# Antibody Fv designs against Escherichia coli YacC

Target, the uncharacterized protein YacC from Escherichia coli O6:H1: YALSESEAEDMADLTAVFVFLKNDCGYQNLPNGQIRRALVFFAQQNQWDLSNYDTFDMKALGEDSYRDLSGIGIPVAKKCKALARDSLSLLAYVK

Starting Fv (heavy chain H:, light chain L:, each numbered sequentially): VH: QVELVQSGAEVKKPGESLKISCKGSGYLFNFKYIGWVRQAPGKGLEWMGEIFLSLSHIEYSPSFQGQVTISADKSISTAYLQWSSLKASDTAMYYCARLRPQRNLIRYWGQGTLVTVSS VL: DIALTQPASVSGSPGQSITISCTGTSSDVGGYGYVSWYQQHPGKAPKLMIYEDSKRASGVSNRFSGSKSGNTASLTISGLQAEDEADYYCSSYYDDEKAWVFGGGTKLTVL

The two are predicted to dock like this:
Amino acid sequence: YALSESEAEDMADLTAVFVFLKNDCGYQNLPNGQIRRALVFFAQQNQWDLSNYDTFDMKALGEDSYRDLSGIGIPVAKKCKALARDSLSLLAYVK
Amino acid sequence: QVELVQSGAEVKKPGESLKISCKGSGYLFNFKYIGWVRQAPGKGLEWMGEIFLSLSHIEYSPSFQGQVTISADKSISTAYLQWSSLKASDTAMYYCARLRPQRNLIRYWGQGTLVTVSS
Amino acid sequence: DIALTQPASVSGSPGQSITISCTGTSSDVGGYGYVSWYQQHPGKAPKLMIYEDSKRASGVSNRFSGSKSGNTASLTISGLQAEDEADYYCSSYYDDEKAWVFGGGTKLTVL
């Protein structure tokens, strides 16, 4: 089967983490292409079928996930440290 | 496809401690809000609190602040709800759930953990 | 302070339409003007039915519809069937309060 709504949300959640790292955490050297390749690699490792990807409003889903992150009431520096610890290793597999 | 799998039913006595679990099956569990919802026998749903696992950020309902502890173990994609000293009034079904605050919805629910506290 | 009010029970006969209300305490219902609706059969976890006022969750029958007017959201079930007998809850997240609120629930009986 093609992507479920839950799988599309998982991709949006990961996108929001990388966007937060890039835009709010000083990881400005994260190329958008590397972020995209990491997302595709993650989907492939989970055997997700991306054939219907364009049927989802991925920008809206990503913005919702980003707002959830931004709305958490802790210092940005603490968010950056924890999110980088938990996500940047995925980028190491795709350069 | 996505599941929240909760620990099994518990029968306890007043004054005992208890920790129940909610395990995610998705790879991105750490980047999700996971909430806990109580339902006393014959009663409605009550939000107890939530955690964003990667950030260890916890919010409690005012009604449950100081009554329970929410925590997580990110290495095994698991959220926890814990009592230091159970009361008979803690008898309820407890659900964990994937919360989407900015979508204003609760996406999916665990199967529930029945906790019975009786002498 | 923040509450979502539902009728305790509603009933209908097979084939009829019924409506369950969810009324907020402000001039608008729910956070960002939205609520979501959940169905719960006895002994089972709640299931998301409707979100963003009128959008059906995946796999939900088109007999279920949602609407909103002022500070009241409504869930309507048309062509009522025996399996629709369940408890129904509205819920919303209130960002200023950092809190989720559920309505008290409505027991639907199919006569």

Every structure and binding outcome here is a prediction from a modeled interface, not a measurement.

## H:Lys32Asn/H:Arg98Lys

In the model, H:Lys32Asn/H:Arg98Lys appeared neutral. In CDR-H1, H:Asn32 gave up the lysine's salt bridges to target Asp10 and Asp13. In CDR-H3, H:Lys98 bridged to Asp10 where the arginine had made no lasting contact, possibly offsetting the loss. The start remained the running best.

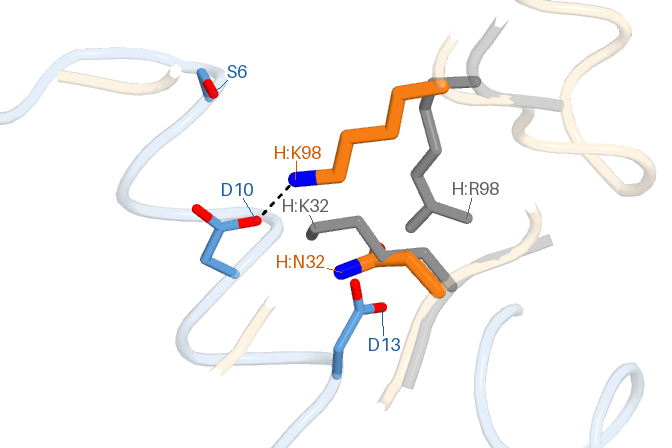
H:Lys32Asn/H:Arg98Lys, old side chains gray and new orange, with target Ser6, Asp10 and Asp13 in blue. Only one of the repeated predictions is pictured each time, with dashes for its possible hydrogen bonds; a bond that most other predictions lack is treated as absent in the text.

## H:Phe31Asn/H:Arg103Tyr/H:Arg107Asn

This design was predicted to bind far less tightly than the running best and was dropped. In CDR-H1, H:Phe31 had covered target Val17, Leu83, Asp86 and Ser87, whereas asparagine reached only Val17. Replacing the two CDR-H3 arginines removed their salt bridges to Glu5, Glu9 and Asp64. Lost burial and lost charge pairing probably both contributed.

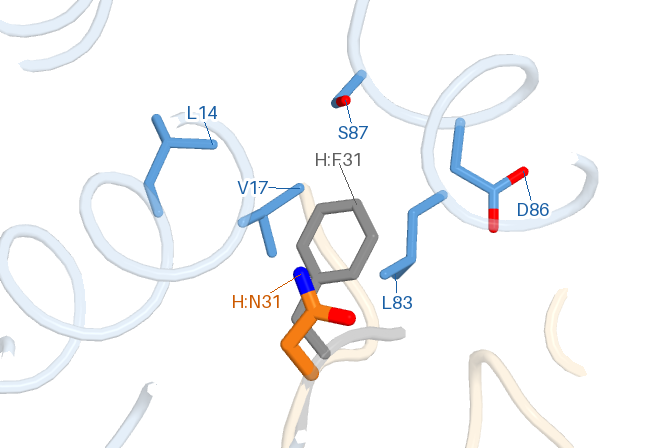
H:Phe31Asn with target Val17, Leu83, Asp86 and Ser87.

## H:Ser54Tyr/H:His57Trp/H:Arg103Asn

Judged against the running best, these mutations diminished predicted binding and were not kept. In CDR-H2, H:Tyr54 reached target Ala82 and Leu83 but lost a backbone hydrogen bond to Arg85, while H:Trp57 extended beyond Ile72 to Gly73 and Ile74. H:Asn103 traded its salt bridges for a hydrogen bond to Asp64. H:Phe31 and H:Leu55 lost some packing, perhaps displaced by the larger rings.

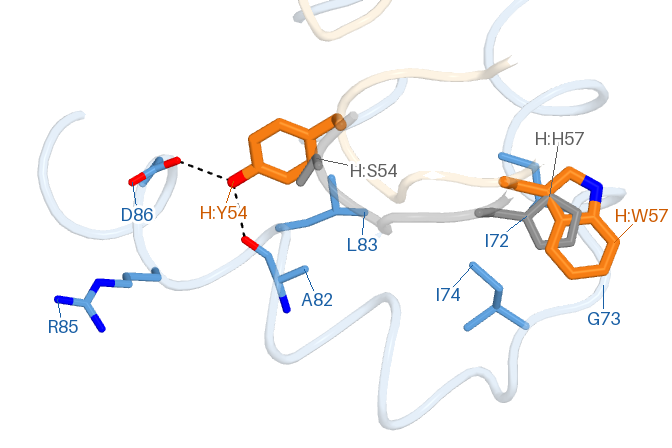
H:Ser54Tyr/H:His57Trp with target Ile72, Ile74, Ala82 and Asp86.

## H:Arg100Tyr/L:Lys98His

Modeled binding was essentially unaffected by this pair, so the running best stood. In CDR-H3, H:Tyr100 exchanged a salt bridge to target Glu9 and a hydrogen bond to Ser65 for packing and a hydrogen bond at Asp13, apparently an even trade. In CDR-L3, both L:Lys98 and L:His98 only grazed Gly71.

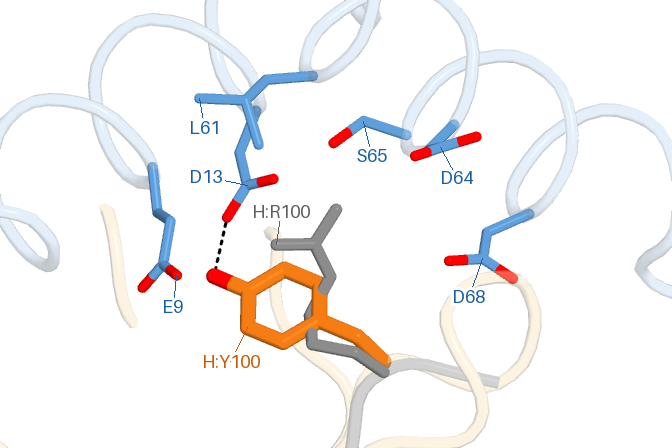
H:Arg100Tyr with target Glu9, Asp13 and Ser65.

## H:Leu28Tyr/H:Arg100Tyr/H:Gln102Tyr

With these tyrosines in place, the binder was predicted to roughly match the running best, which was retained. In CDR-H1, H:Tyr28 kept leucine's contacts with target Asp10, Leu14 and Phe42, adding Met11, Trp48 and hydrogen bonds to the target backbone. H:Tyr102 shifted from Asp64 and Arg67 toward Gly71 and Ile72. H:Tyr100 lay against Asp68 without the Glu9 salt bridge, and this and other losses may have canceled the gains.

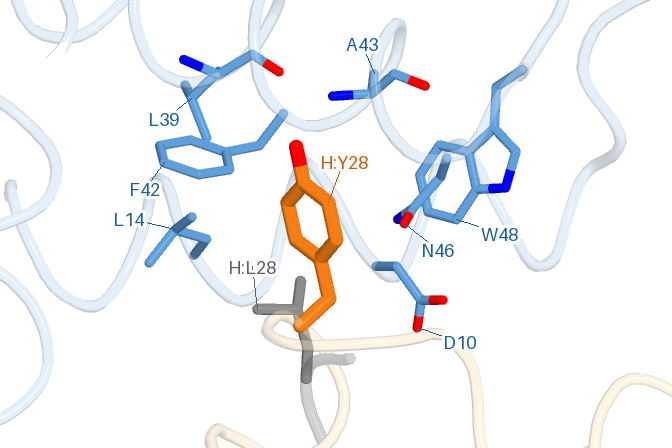
H:Leu28Tyr with target Asp10, Leu14, Phe42 and Trp48.

## H:Ser54Trp/H:Leu55Tyr/H:Arg100Lys

In the calculations, this combination appeared to compromise binding severely, and it was discarded. H:Ser54 had hydrogen-bonded to target Arg85 and Asp86, and H:Leu55 had nestled among Ile72, Ile74, Lys79 and Leu83. The binder now docked differently, with both aromatics against Ile74 and Lys78 and H:Lys100 paired with Asp68. The rings may have been too bulky for the original fit.

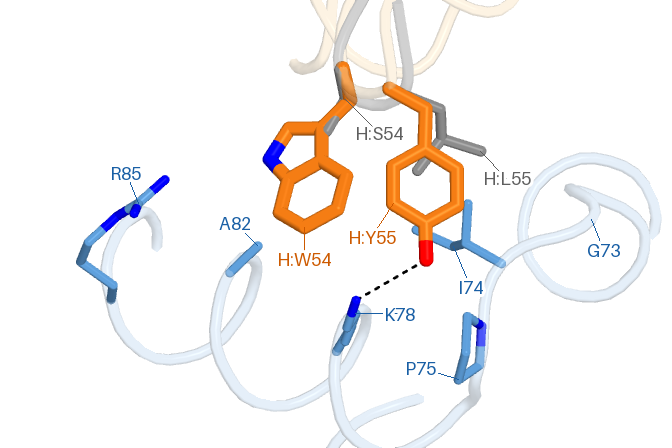
H:Ser54Trp/H:Leu55Tyr with target Ile74, Lys78 and Ala82, the old binder overlaid on the new pose.

## H:Phe52Tyr/H:Arg100His/H:Gln102Ser

This design was expected to bind slightly more tightly and became the running best. In CDR-H2, H:Tyr52 preserved packing against target Leu69 and Ile72, while in CDR-H3 H:His100 replaced the Glu9 salt bridge with a hydrogen bond. Where glutamine had only packed, H:Ser102 hydrogen-bonded to Asp68 and the Asp64 backbone, a plausible but unisolated source of the gain.

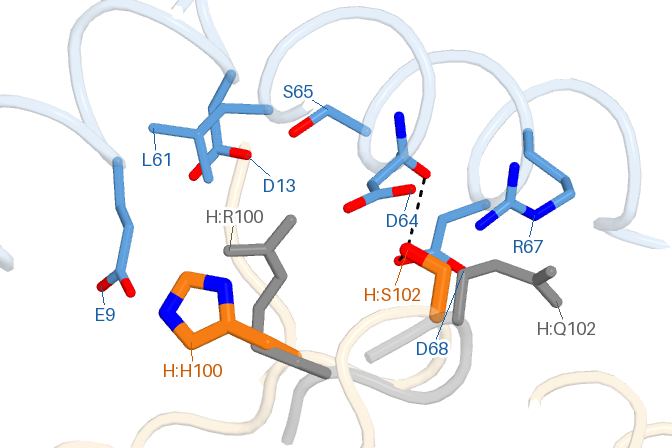
H:Arg100His/H:Gln102Ser with target Glu9, Asp64 and Asp68.

## H:Asn104Ser

Against the running best, H:Asn104Ser conferred improved predicted binding and was carried forward. Neither residue at this CDR-H3 position touched the target consistently, and H:Tyr27 and H:Tyr108 lost contacts with Leu90 and Ser6, respectively. The contacts did not explain the improvement.

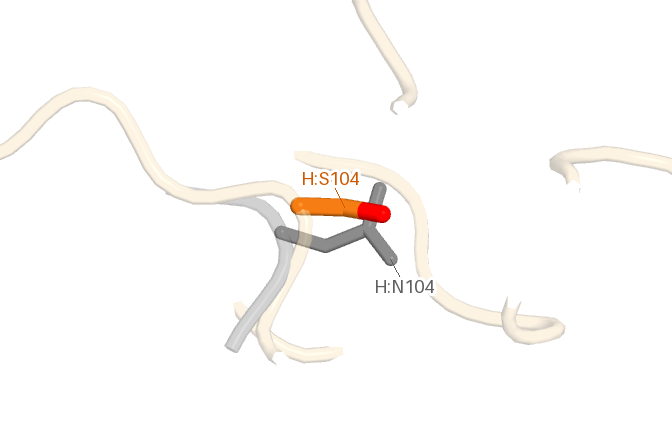
H:Asn104Ser, with no target residue near enough to show.

## H:His100Leu/L:Ala57Pro

Computed binding was diminished by this pair, which was set aside. H:Leu100 still lay against target Glu9 but could not supply histidine's hydrogen bond, and H:Tyr33 and H:Tyr52 lost packing against Ile72. Either loss may have mattered. In CDR-L2, L:Pro57 merely brushed Glu5, as alanine had.

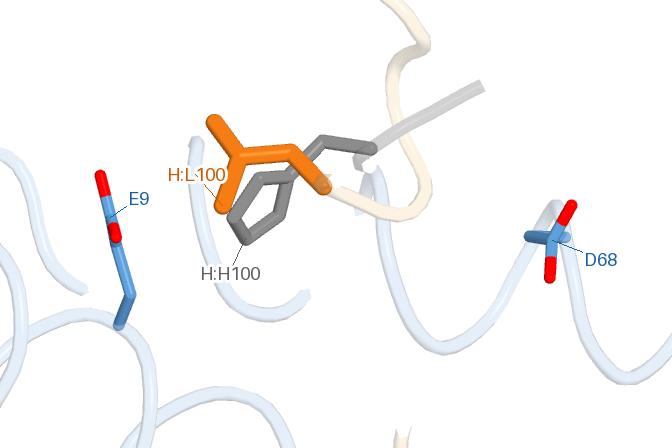
H:His100Leu with target Glu9 and Asp68.

## H:Leu28Ala/H:Tyr33Leu

With both CDR-H1 mutations, the binder was predicted to outbind the running best and replaced it. H:Ala28 retained only target Asp10, and H:Leu33 largely withdrew from Asp68 and Ile72. However, H:Tyr27 took over contact with Leu14, and H:Lys32 gained a salt bridge to Glu9. Smaller side chains may have let their neighbors settle more favorably.

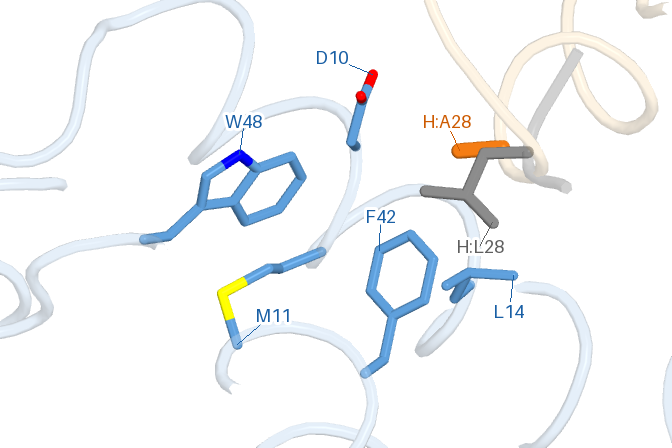
H:Leu28Ala with target Asp10, Leu14 and Phe42.

## H:Phe31Thr

In the model, H:Phe31Thr appeared to compromise binding, so phenylalanine stayed. Its ring had spanned the target's helical residues Leu14, Val17, Leu83, Asp86 and Ser87, whereas threonine reached only Val17. This single mutation echoed the earlier asparagine design, suggesting that a small polar side chain cannot fill this partly hydrophobic patch.

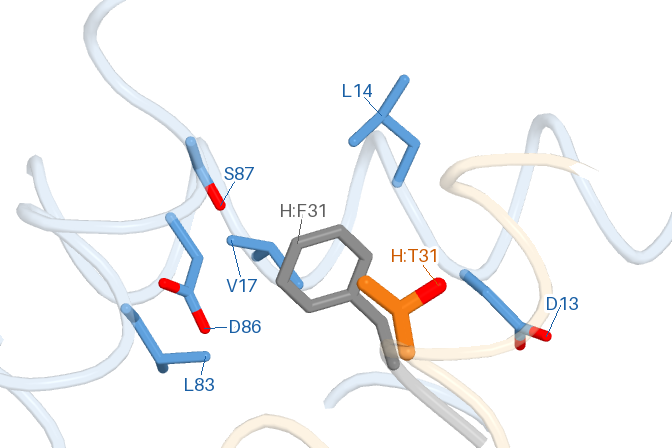
H:Phe31Thr with target Leu14, Val17 and Leu83.

## H:Pro101Arg/H:Arg103Asn

This CDR-H3 design was predicted to bind slightly more tightly and became the running best. H:Arg101 replaced proline's packing against target Asp68 with a backbone hydrogen bond, and H:Asn103 hydrogen-bonded to Asp64 in place of a salt bridge. H:Arg98 newly bridged to Asp68, and H:His100 settled against both aspartates, so the benefit may have come from rearranging the loop.

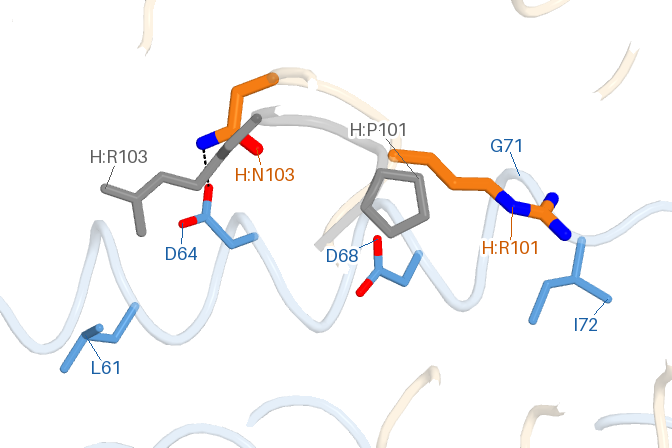
H:Pro101Arg/H:Arg103Asn with target Asp64 and Asp68.

## H:His100Phe/H:Asn103Arg

Judged against the running best, this pair probably diminished modeled binding and was not adopted. H:Arg103 restored the salt bridge to target Asp64, but H:Phe100 made only glancing contacts, losing histidine's packing and its hydrogen bond to Asp68. That loss may have outweighed the recovered charge pair.

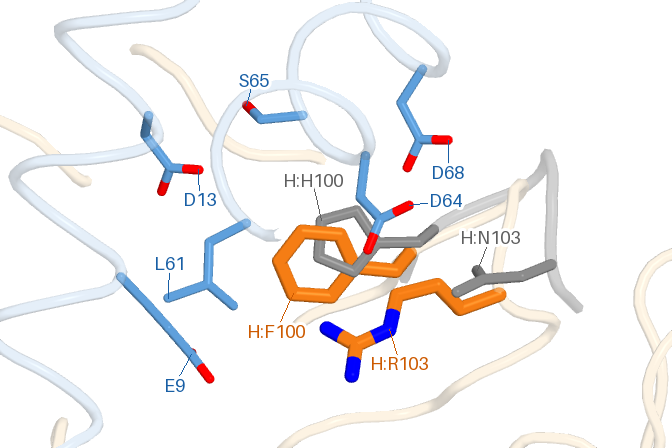
H:His100Phe/H:Asn103Arg with target Glu9, Asp64 and Asp68.

## H:Leu99Glu/H:Arg101Pro/H:Arg107Met

Predicted binding was about unchanged by these CDR-H3 mutations, and the running best held. H:Glu99, like leucine, scarcely reached target Asp68, while H:Pro101 returned to packing there. H:Met107 exchanged salt bridges to Glu9 and Asp64 for packing against Glu5 and Glu9. New hydrophobic contacts from H:Leu33 and H:Tyr52 may have compensated.

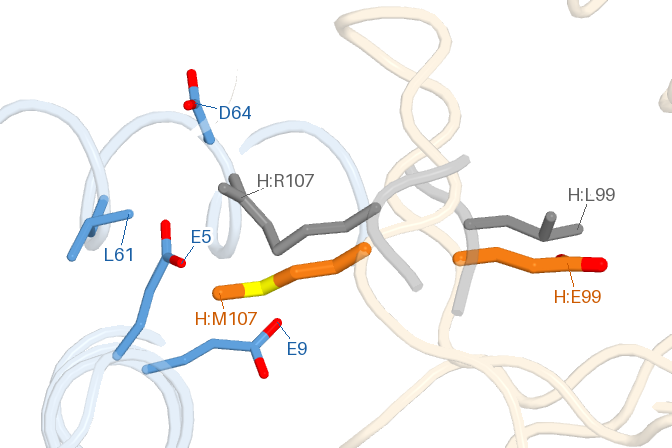
H:Leu99Glu/H:Arg107Met with target Glu5, Glu9 and Asp64.

## H:Leu99Gln/H:His100Gly/H:Ser102Glu

With these mutations, the binder was expected to underperform the running best and was dropped. H:Gln99 remained peripheral, and H:Gly100 lost histidine's hold on target Asp64 and Asp68. H:Glu102 kept contact with Arg67 and made a backbone hydrogen bond to Asp68, but its negative charge may have suited this acidic surface poorly. H:Lys32 and H:Arg98 also lost salt bridges.

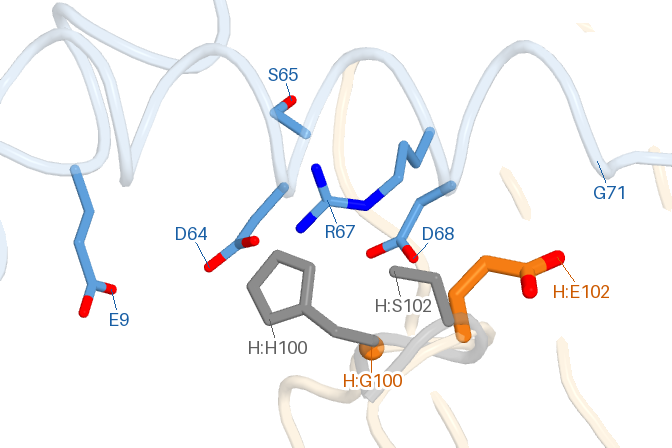
H:His100Gly/H:Ser102Glu with target Asp64, Arg67 and Asp68.

## H:Asn30Leu/H:Arg101Pro

In the calculations, this pair appeared neutral, and it was not kept. In CDR-H1, H:Leu30 touched target Asp86, where asparagine had lacked a stable contact. H:Pro101 swapped the backbone hydrogen bond to Asp68 for packing. Losing H:Ser54's bond to Arg85 and H:Arg98's bridge to Asp68 may have balanced the added packing.

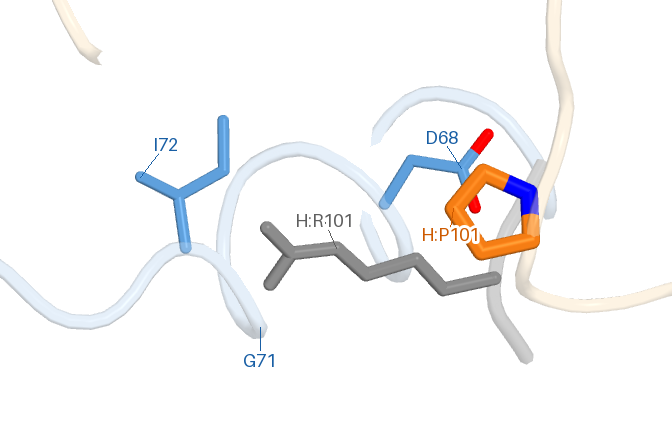
H:Arg101Pro with target Asp68, Gly71 and Ile72.

## H:Leu28Ala/H:Tyr33Leu/H:Phe52Tyr/H:Arg100His/H:Pro101Arg/H:Gln102Ser/H:Arg103Asn/H:Asn104Ser

The overall best design carried these mutations. It was predicted to bind far better than the start, with a confidently modeled interface.

Its sequence: VH: QVELVQSGAEVKKPGESLKISCKGSGYAFNFKLIGWVRQAPGKGLEWMGEIYLSLSHIEYSPSFQGQVTISADKSISTAYLQWSSLKASDTAMYYCARLHRSNSLIRYWGQGTLVTVSS VL: DIALTQPASVSGSPGQSITISCTGTSSDVGGYGYVSWYQQHPGKAPKLMIYEDSKRASGVSNRFSGSKSGNTASLTISGLQAEDEADYYCSSYYDDEKAWVFGGGTKLTVL

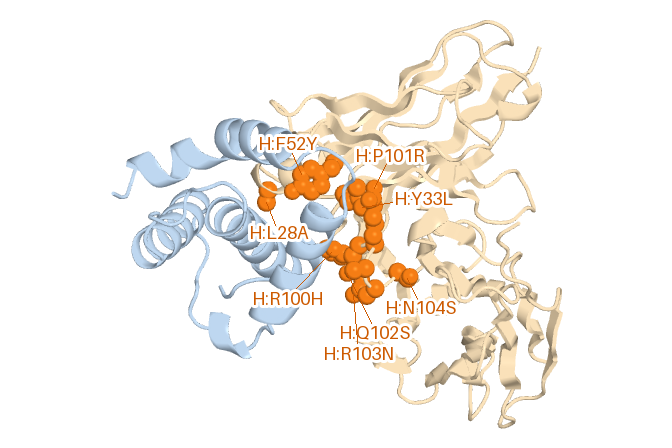
The final complex, target pale blue and binder pale orange, with side chains changed from the start as orange spheres.

The predictions favored a heavy-chain interface combining hydrophobic anchors with partners for the target's acidic helices. A large hydrophobic side chain at H:Phe31, covering target Leu14, Val17 and Leu83, had the clearest support. In CDR-H2, aromatic H:Tyr52 and aliphatic H:Leu55 packed around Ile72, while small H:Ser54 hydrogen-bonded to Arg85 and Asp86.

Basic H:Lys32, H:Arg98 and H:Arg107 met the target's Glu9, Asp10, Asp13, Asp64 and Asp68, although some salt bridges were traded away without a net predicted cost. Designs with histidine, arginine or tyrosine at H:100 fared better than those with leucine, glycine or probably phenylalanine, always alongside other mutations. H:Ser104 and the H:Ala28/H:Leu33 pair were favored despite little direct contact.

The predictions argued against small polar residues at H:31, paired bulky substitutions in CDR-H2, and removing the H:His100 side chain while adding an acid nearby. Extra contact alone was no reliable guide to better modeled binding.